# Designing a minibinder for Dictyostelium CGI121

The target is the EKC/KEOPS complex subunit CGI121 from Dictyostelium.

Target sequence: MKQYPIIIYPDNNITILLFKNVENSKEIKELITNNQMECAIANCKPIYDHQQILIAATRSIGCLLEAKKPNYNINKDIINRLSPSGNYTEAFNNFGLNSDDKEFFVFLFNASEDKIKKIREVIKGEEVDISNNTINPFFDVESAKKLYKITESDLPTNLEQNDEFFEKLKRLIINNMAIKGLL

Starting minibinder: MKKRLSKRAEIAATILEVLLMAKKEKKDLEERKEDIREKVKKRGDKKAEELLEEILDEVEEILKQ

The predicted pose of the binder on its target:
């Protein structure tokens, strides 16, 4: 796992976990849908590393701190903030947990060690070690290009996926997220 | 009006977070700001470009502190 402070909201942090070979995604999705599991779970395929997660978390924490909305659910809001779409249902379909997923991210806002332990007990799968490197080994370039509407003209025409390619792809995604809702 | 101002503050906070992460990685902040400008410019919306420049001015003032 890896824990990050939110730079501009430093009293807040996010804990990121990654799981693989998960056997009980249908049960987990039911728990989340019924508000019986207090975490966010995201489709990991379009997420390259922690920076996309931190941008989405920043927006969700900002919304929490500025609005006195009844029934605000930060764990649902962060899934919407990962998505470039203005459609809430589309965001959950593309960035949320699906019942047959075998790998996914888990996000915990301001979590205690006890909360982390309980999450680890519920998920029947293997935790991936991201403590030294938050690059998602399940990142799918085509999924990211499709969901963030990144065209071939935005990327090098050489299909060699080197460090420069991924750096440019990540910057395009992060900029898309940063300006979401600007007119 | 308040909803629009709240959305602007949200975008400013988000751009600030992006630039602060880039600063921690010792990346060129002017290049990163220009990337954002180019993305908004491609939309062809002059009002969006003007709003972005106001936001970037606010963010730059915060970064100088």
């Amino acid at each position: 796992m890896k824990q990050y402070p939110i730079i501009i909201y430093p009293d807040n942090n996010i804990t990121i976990l990654l799981f693989k070979n998960v056997e009980n995604s249908k049960e987990i999705k039911e728990l989340i849908t019924n508000n019986q599991m207090e975490c966010a779970i995201a489709n990991c395929k379009p997420i390259y590393d922690h920076q996309q997660i931190l941008i989405a978390a920043t927006r969700s924490i900002g919304c929490l701190l500025e609005a006195k909305k009844p029934n605000y659910n930060i764990n649902k809001d962060i899934i919407n903030r990962l998505s470039p779409s203005g459609n809430y249902t589309e965001a959950f379909n593309n960035f949320g947990l699906n019942s047959d997923d075998k790998e996914f991210f888990v996000f915990l806002f301001n979590a205690s060690e006890d909360k982390i332990k309980k999450i680890r007990e519920v998920i029947k799968g293997e935790e991936v070690d991201i403590s030294n490197n938050t690059i998602n080994p399940f990142f799918d370039v085509e999924s990211a290009k499709k969901l963030y509407k990144i065209t071939e003209s935005d990327l090098p025409t050489n299909l060699e996926q080197n460090d420069e390619f991924f750096e440019k792809l990540k910057r395009l995604i992060i900029n898309n997220m940063a300006i979401k809702g600007l007119l | 009006m308040k909803k629009r101002l709240s959305k602007r503050a949200e975008i400013a906070a988000t751009i600030l977070e992006v630039l602060l992460m880039a600063k921690k990685e010792k990346k060129d902040l002017e290049e990163r700001k220009e990337d954002i400008r180019e993305k908004v410019k491609k939309r062809g919306d002059k009002k969006a470009e003007e709003l972005l420049e106001e936001i970037l001015d606010e963010v730059e003032e915060i970064l100088k502190q």

Every structure and outcome here is a computer prediction, with nothing measured in the lab.

## K7Y/I15F/K47R

Q: The binder's Lys7 sits near the target's like-charged Arg59 and Arg81, while Ile15 and Lys47 graze target Ala178 and Leu183. Is any binding benefit predicted from K7Y/I15F/K47R?

A: None. It's a major predicted liability, with no reliable pose. The aromatic rings may be too bulky, but no single mutation can be blamed. The starting design remains the reference, meaning the best so far.

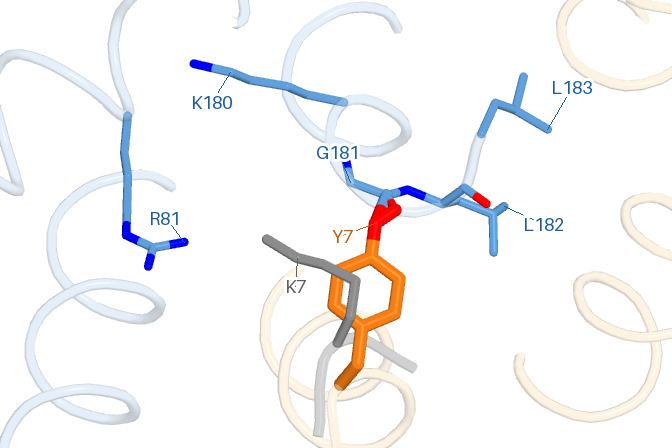
K7Y beside target Arg81 and Lys180 to Leu183, with the old side chain gray, the new one orange and target residues blue. Throughout, dashed lines are the polar contacts of just the one model drawn; a bond that most other predictions lack is treated as absent in the text.

## I11V/A13R

Q: On the binder's first helix, Ile11 rests against target Gly181 and Leu182, and Ala13 brushes Ile8, Tyr9 and Thr58. Which way does predicted affinity move with I11V/A13R?

A: Upward. Val11 keeps the same partners, while Arg13 reaches target Ile8 and forms a salt bridge with Glu66. Binder Thr14 and Glu17 also gain hydrogen bonds. Arginine's reach and charge plausibly help, though the mutations aren't tested separately. This candidate becomes the reference.

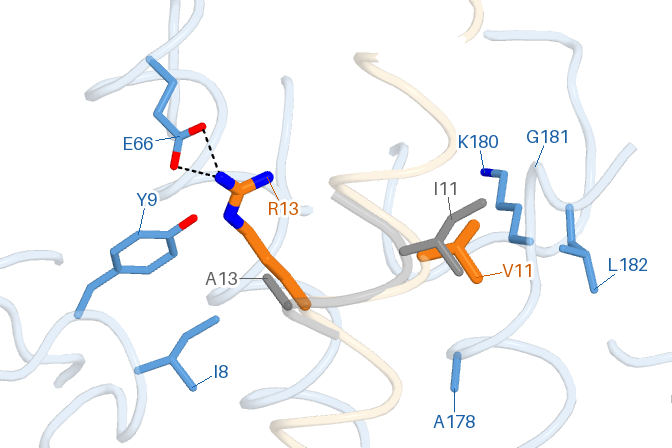
I11V/A13R with target Ile8, Tyr9, Glu66, Gly181 and Leu182.

## T14G/I15V

Q: Binder Thr14 hydrogen-bonds to target Arg59 and nestles against it and Ala178, which Ile15 only skims. I need a binder at least as good as the reference. Does T14G/I15V clear that bar?

A: No, it is predicted to fall short. Gly14 hardly reaches either partner, and Val15 stays peripheral. Glycine removes the hydrogen-bonding side chain and tends to loosen helices, which could explain the drop.

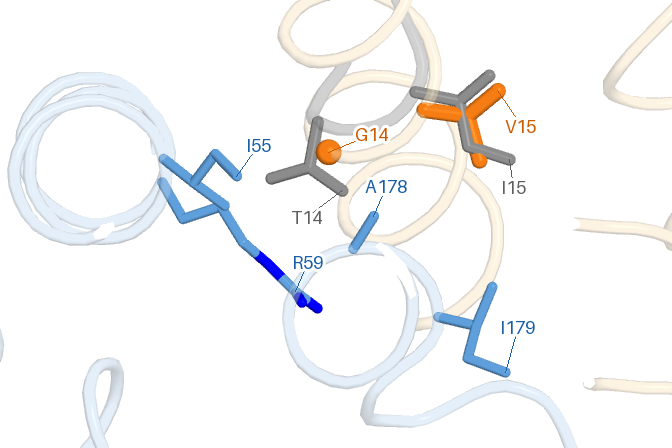
T14G/I15V near target Ile55, Arg59, Ala178 and Ile179.

## K7R/V11Y/T14V

Q: Binder Lys7 now grazes target Gly181, Val11 lies against Gly181 and Leu182, and Thr14 bonds to Arg59. Is the predicted effect of K7R/V11Y/T14V positive, negative or null?

A: Strongly negative, and no dependable pose emerges. Tyrosine may overfill valine's space, and valine lacks threonine's hydroxyl, but both explanations are guesses.

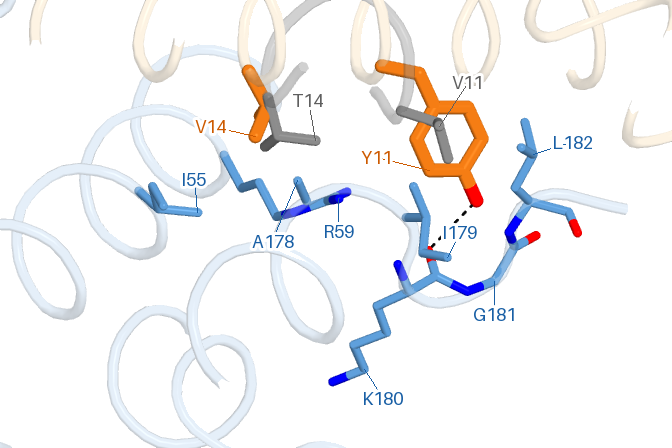
V11Y and T14V near target Arg59, Ala178, Gly181 and Leu182.

## E10A/A48R

Q: Binder Glu10 forms salt bridges with target Arg59 and Arg81, and Ala48, on the third helix, touches Leu183. Should we expect any binding benefit from E10A/A48R?

A: None; the prediction is far worse. Ala10 gives up the salt bridges. Arg48 bonds to the target's Leu182 backbone, but binder Val40 loses its packing on that residue. Both lost charge pairing and crowding could contribute.

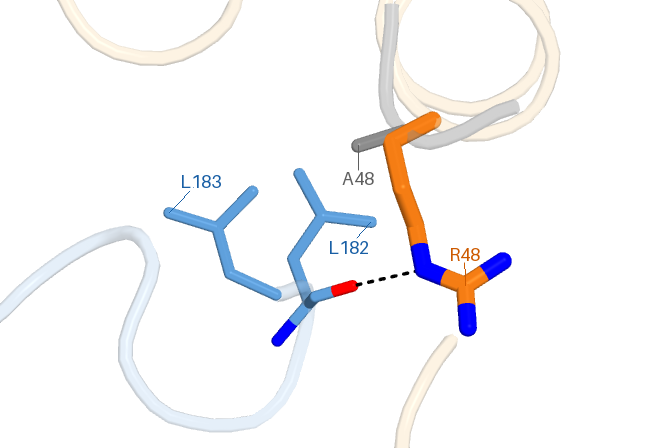
A48R beside target Leu182 and Leu183.

## R32D/K42E/A48E

Q: On the binder's second helix, Arg32 pairs with target Glu167 and leans on the like-charged Arg171, while Lys42 pairs with Asp154. Ala48 touches Leu183. Where does R32D/K42E/A48E take predicted affinity?

A: Downward. Asp32 gains a salt bridge to target Arg171 and a hydrogen bond to Asn175, but Glu42 now faces the negative Asp154, and Glu48 puts a charge against Leu182 and Leu183. Those mismatches probably outweigh any gain.

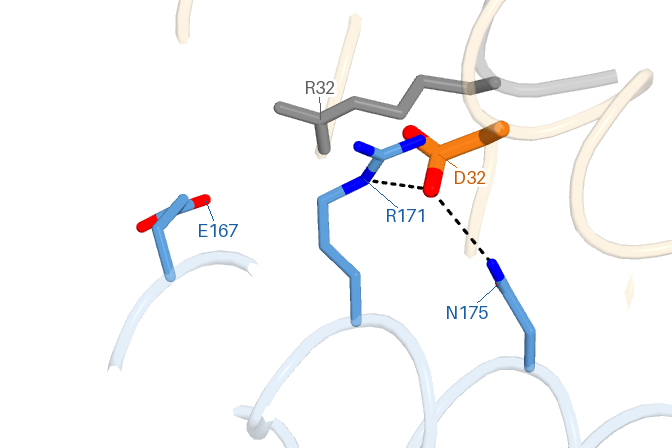
R32D among target Glu167, Arg171 and Asn175.

## L5F/E17A/D35E

Q: Binder Leu5, in the opening loop, has no lasting target contact. Glu17 lies against target Ile7, Ile55 and Thr58, hydrogen-bonding to the last, and Asp35 pairs with Arg171. Does L5F/E17A/D35E at least equal the reference?

A: Yes, and it is predicted to surpass it. Phe5 settles onto target Cys63, Glu66 and Ala67. Ala17 touches only Ile7 but takes a charge out of a largely hydrophobic patch, and the longer Glu35 reaches both Lys168 and Arg171. Any of these could help, and all carry forward in the new reference.

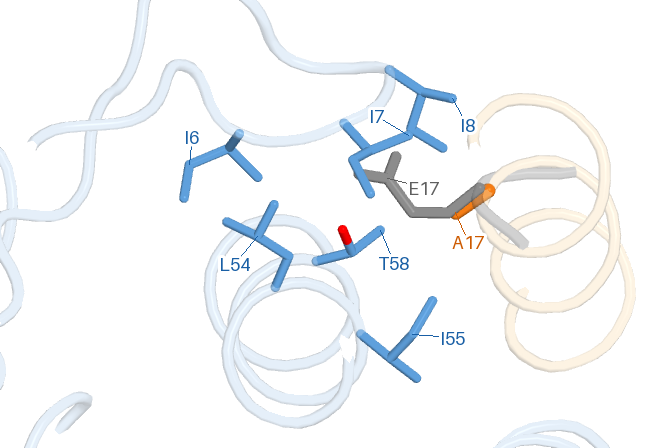
E17A near target Ile7, Ile8, Ile55 and Thr58.

## E10D/V11L

Q: Binder Glu10 lies along target Arg59 and pairs with it and Arg81, while Val11 meets Gly181 and Leu182. Is E10D/V11L positive, negative or null for predicted affinity?

A: Negative. The shorter Asp10 keeps the salt bridges but loses the packing, and Leu11 additionally reaches target Ile179. Farther away, binder Glu35 lets go of Lys168 and Arg43 of the Leu182 backbone, suggesting that these conservative swaps disturb the wider fit.

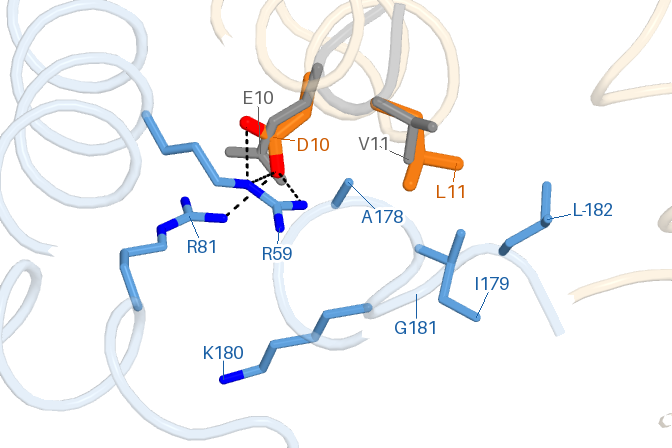
E10D/V11L with target Arg59, Arg81, Ile179, Gly181 and Leu182.

## F5E/R32V

Q: Binder Phe5 covers target Cys63, Glu66 and Ala67, while Arg32 rests on Arg171 and bonds to Asn175. Does F5E/R32V bring any predicted benefit?

A: No benefit, no harm. Glu5 has no stable partner, and Val32 only brushes target Arg171. Either the lost contacts matter little, or relieving the repulsion between arginines compensates. The reference stands.

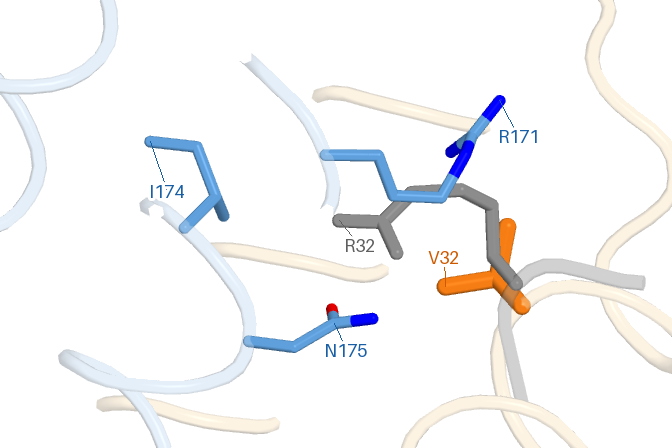
R32V near target Arg171, Ile174 and Asn175.

## A9R/R43K

Q: Binder Ala9 makes no regular target contact, and Arg43 hydrogen-bonds to the backbone of target Leu182 and Leu183. Which direction does modelled affinity move with A9R/R43K?

A: Nowhere; it stays about level. Arg9 just reaches target Glu66, and Lys43 drops the backbone bonds, merely grazing Ile179. Those bonds appear dispensable here, so the reference is kept.

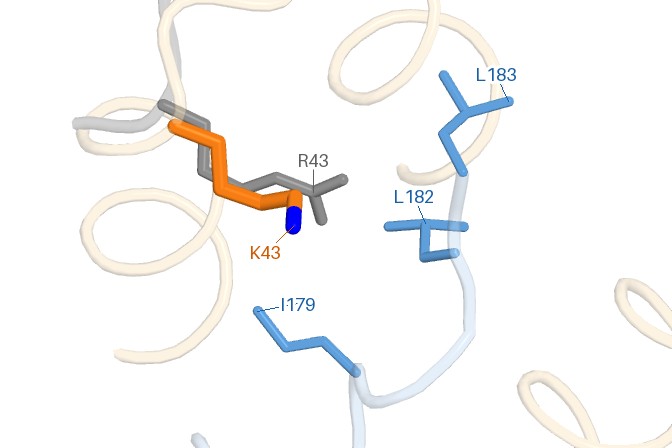
R43K beside target Ile179, Leu182 and Leu183.

## F5Y/V11A

Q: Binder Phe5 sits on target Cys63, Glu66 and Ala67, and Val11 on Gly181 and Leu182. Is F5Y/V11A at least as good as the reference?

A: No, it falls short in the prediction. Tyr5 keeps the same partners, whereas Ala11 retains only a faint touch on Leu182. Lost hydrophobic packing at position 11 is the likelier cause, though tyrosine's hydroxyl isn't ruled out.

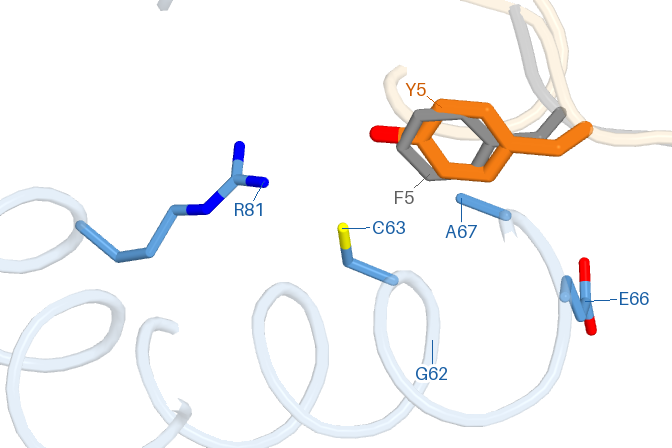
F5Y with target Gly62, Cys63, Glu66, Ala67 and Arg81.

## E31Y/R32K/A48T

Q: Binder Glu31 currently has no steady partner, Arg32 contacts target Arg171 and Asn175, and Ala48 meets Leu183. Is the computed effect of E31Y/R32K/A48T positive, negative or null?

A: Sharply negative. Tyr31 barely reaches target Arg171, Lys32 keeps only the Asn175 bond, and Thr48 shifts to Leu182. Binder Val40 loses Leu182, and Glu35 loses Lys168 and its packing on Arg171. The second helix may sit less well, though the responsible mutation is unclear.

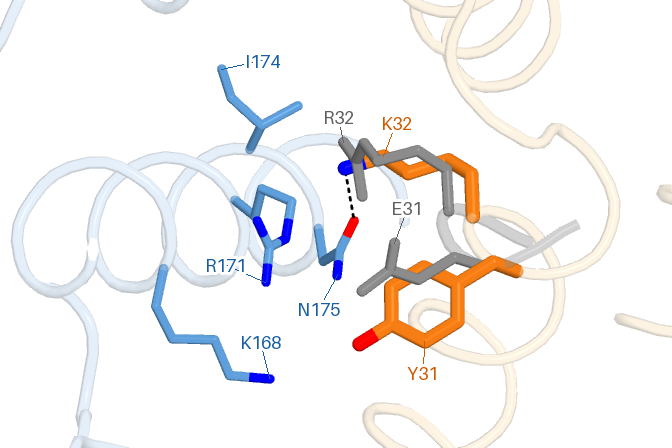
R32K and E31Y near target Lys168, Arg171 and Asn175.

## L20E/K27W

Q: Binder Leu20 touches target Ile7, while Lys27, in a loop, has no consistent contact. Is there any predicted gain from L20E/K27W?

A: No gain and no real loss. Glu20 skims target Ile7 and Ile8, and Trp27 skims Gln51 and Glu167. Both probably lie at the rim, where charge and bulk are easier to accommodate. The reference holds.

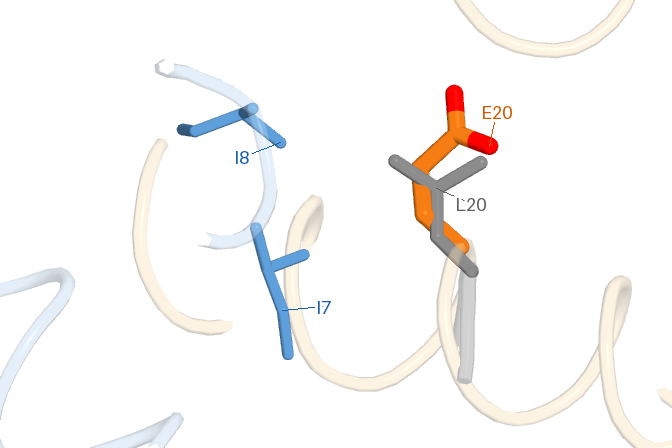
L20E beside target Ile7 and Ile8.

## T14E/A17N

Q: Binder Thr14 fits against target Arg59 and Ala178, bonding to the arginine, and Ala17 touches Ile7. Which way does T14E/A17N send expected affinity?

A: Steeply downward, with no trustworthy pose. Glutamate could in principle pair with Arg59, but may be too long for this spot, and asparagine is a poorer helix former than alanine. Every candidate replacing Thr14 has fared worse, although each carried other mutations.

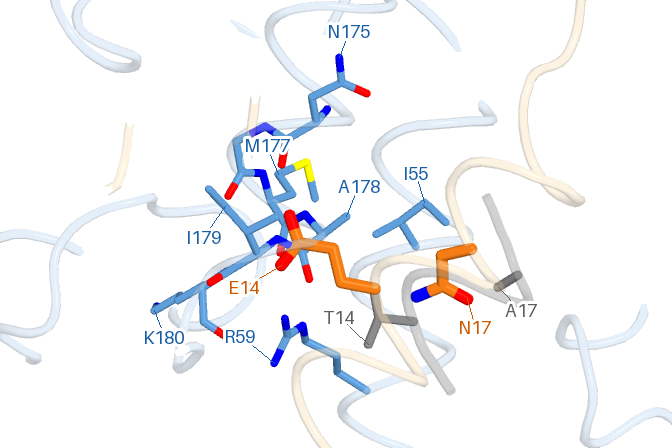
T14E/A17N, laid onto the reference's pose, near target Ile55, Arg59 and Asn175 to Lys180.

## F5L/K39P

Q: Binder Phe5 lies on target Cys63, Glu66 and Ala67, and Lys39 on Asn176 and Ile179. Does F5L/K39P meet the bar set by the reference?

A: Yes, it is predicted to roughly match it, without replacing it. Leu5 loses the ring's contacts, again suggesting they are optional, and Pro39 keeps Ile179. Proline usually disrupts helices, and the contacts don't explain why it is tolerated here.

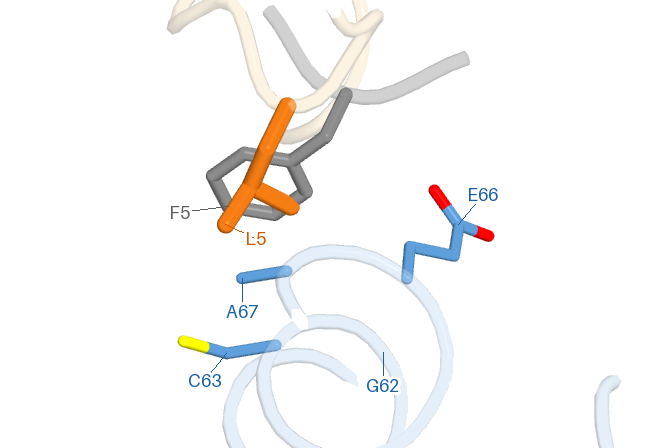
F5L near target Gly62, Cys63, Glu66 and Ala67.

## E25D/A48K

Q: Binder Glu25 hydrogen-bonds to target Gln51, and Ala48 rests on Leu183. Is the predicted effect of E25D/A48K positive, negative or null?

A: Negative. Asp25 loses Gln51, probably for lack of reach. Lys48 contacts both target Leu182 and Leu183 and bonds to the former's backbone, but binder Val40 loses Leu182, as it did in the Arg48 and Thr48 candidates. Larger residues here may disturb their neighbors' packing.

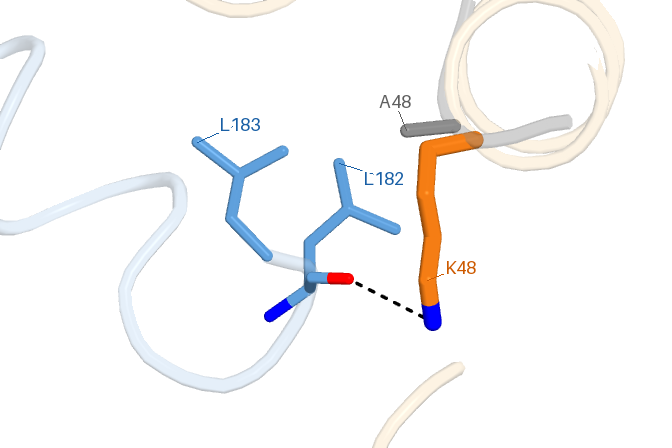
A48K beside target Leu182 and Leu183.

## What this target wants

The best design overall carries L5F/I11V/A13R/E17A/D35E. It is predicted to bind better than the start, with a confidently modelled interface.

Final sequence: MKKRFSKRAEVARTILAVLLMAKKEKKDLEERKEEIREKVKKRGDKKAEELLEEILDEVEEILKQ

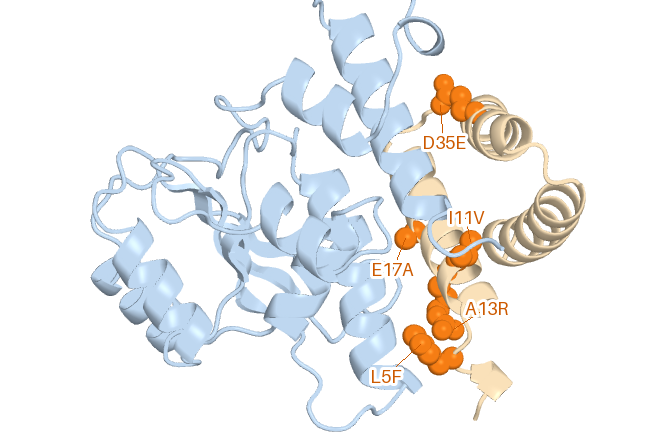
The final complex, with the target pale blue, the binder pale orange and side chains that differ from the start shown as orange spheres.

Because mutations came in groups, preferences at individual positions remain inferences. On the binder's first helix, the predictions favor glutamate at 10 for target Arg59 and Arg81, a compact hydrophobic valine at 11 against Gly181 and Leu182, and threonine at 14 between Arg59 and Ala178. Arginine at 13, which finally bonds to target Tyr9, and alanine at 17 both arrived with improvements. Binder Leu16, Val18 and Met21, never varied, cover the target's Ile7, Ile8, Ile55 and Ile174, while Glu25 reaches Gln51.

On the second helix, the predictions favor complementary charges: glutamate at 35 for target Lys168 and Arg171, and lysine at 42 for Asp154. Binder Val40, Leu51 and a small Ala48 supply nonpolar packing around the target's last residues, Leu182 and Leu183. Binder positions 5, 9, 20, 27, 39 and 43 look more forgiving, as does 32 with valine.

The predictions argue against replacing Thr14, shortening Glu10 or Glu25, putting alanine, leucine or tyrosine at 11, reversing the charge at 42, and enlarging Ala48, even when the larger side chain makes new contacts.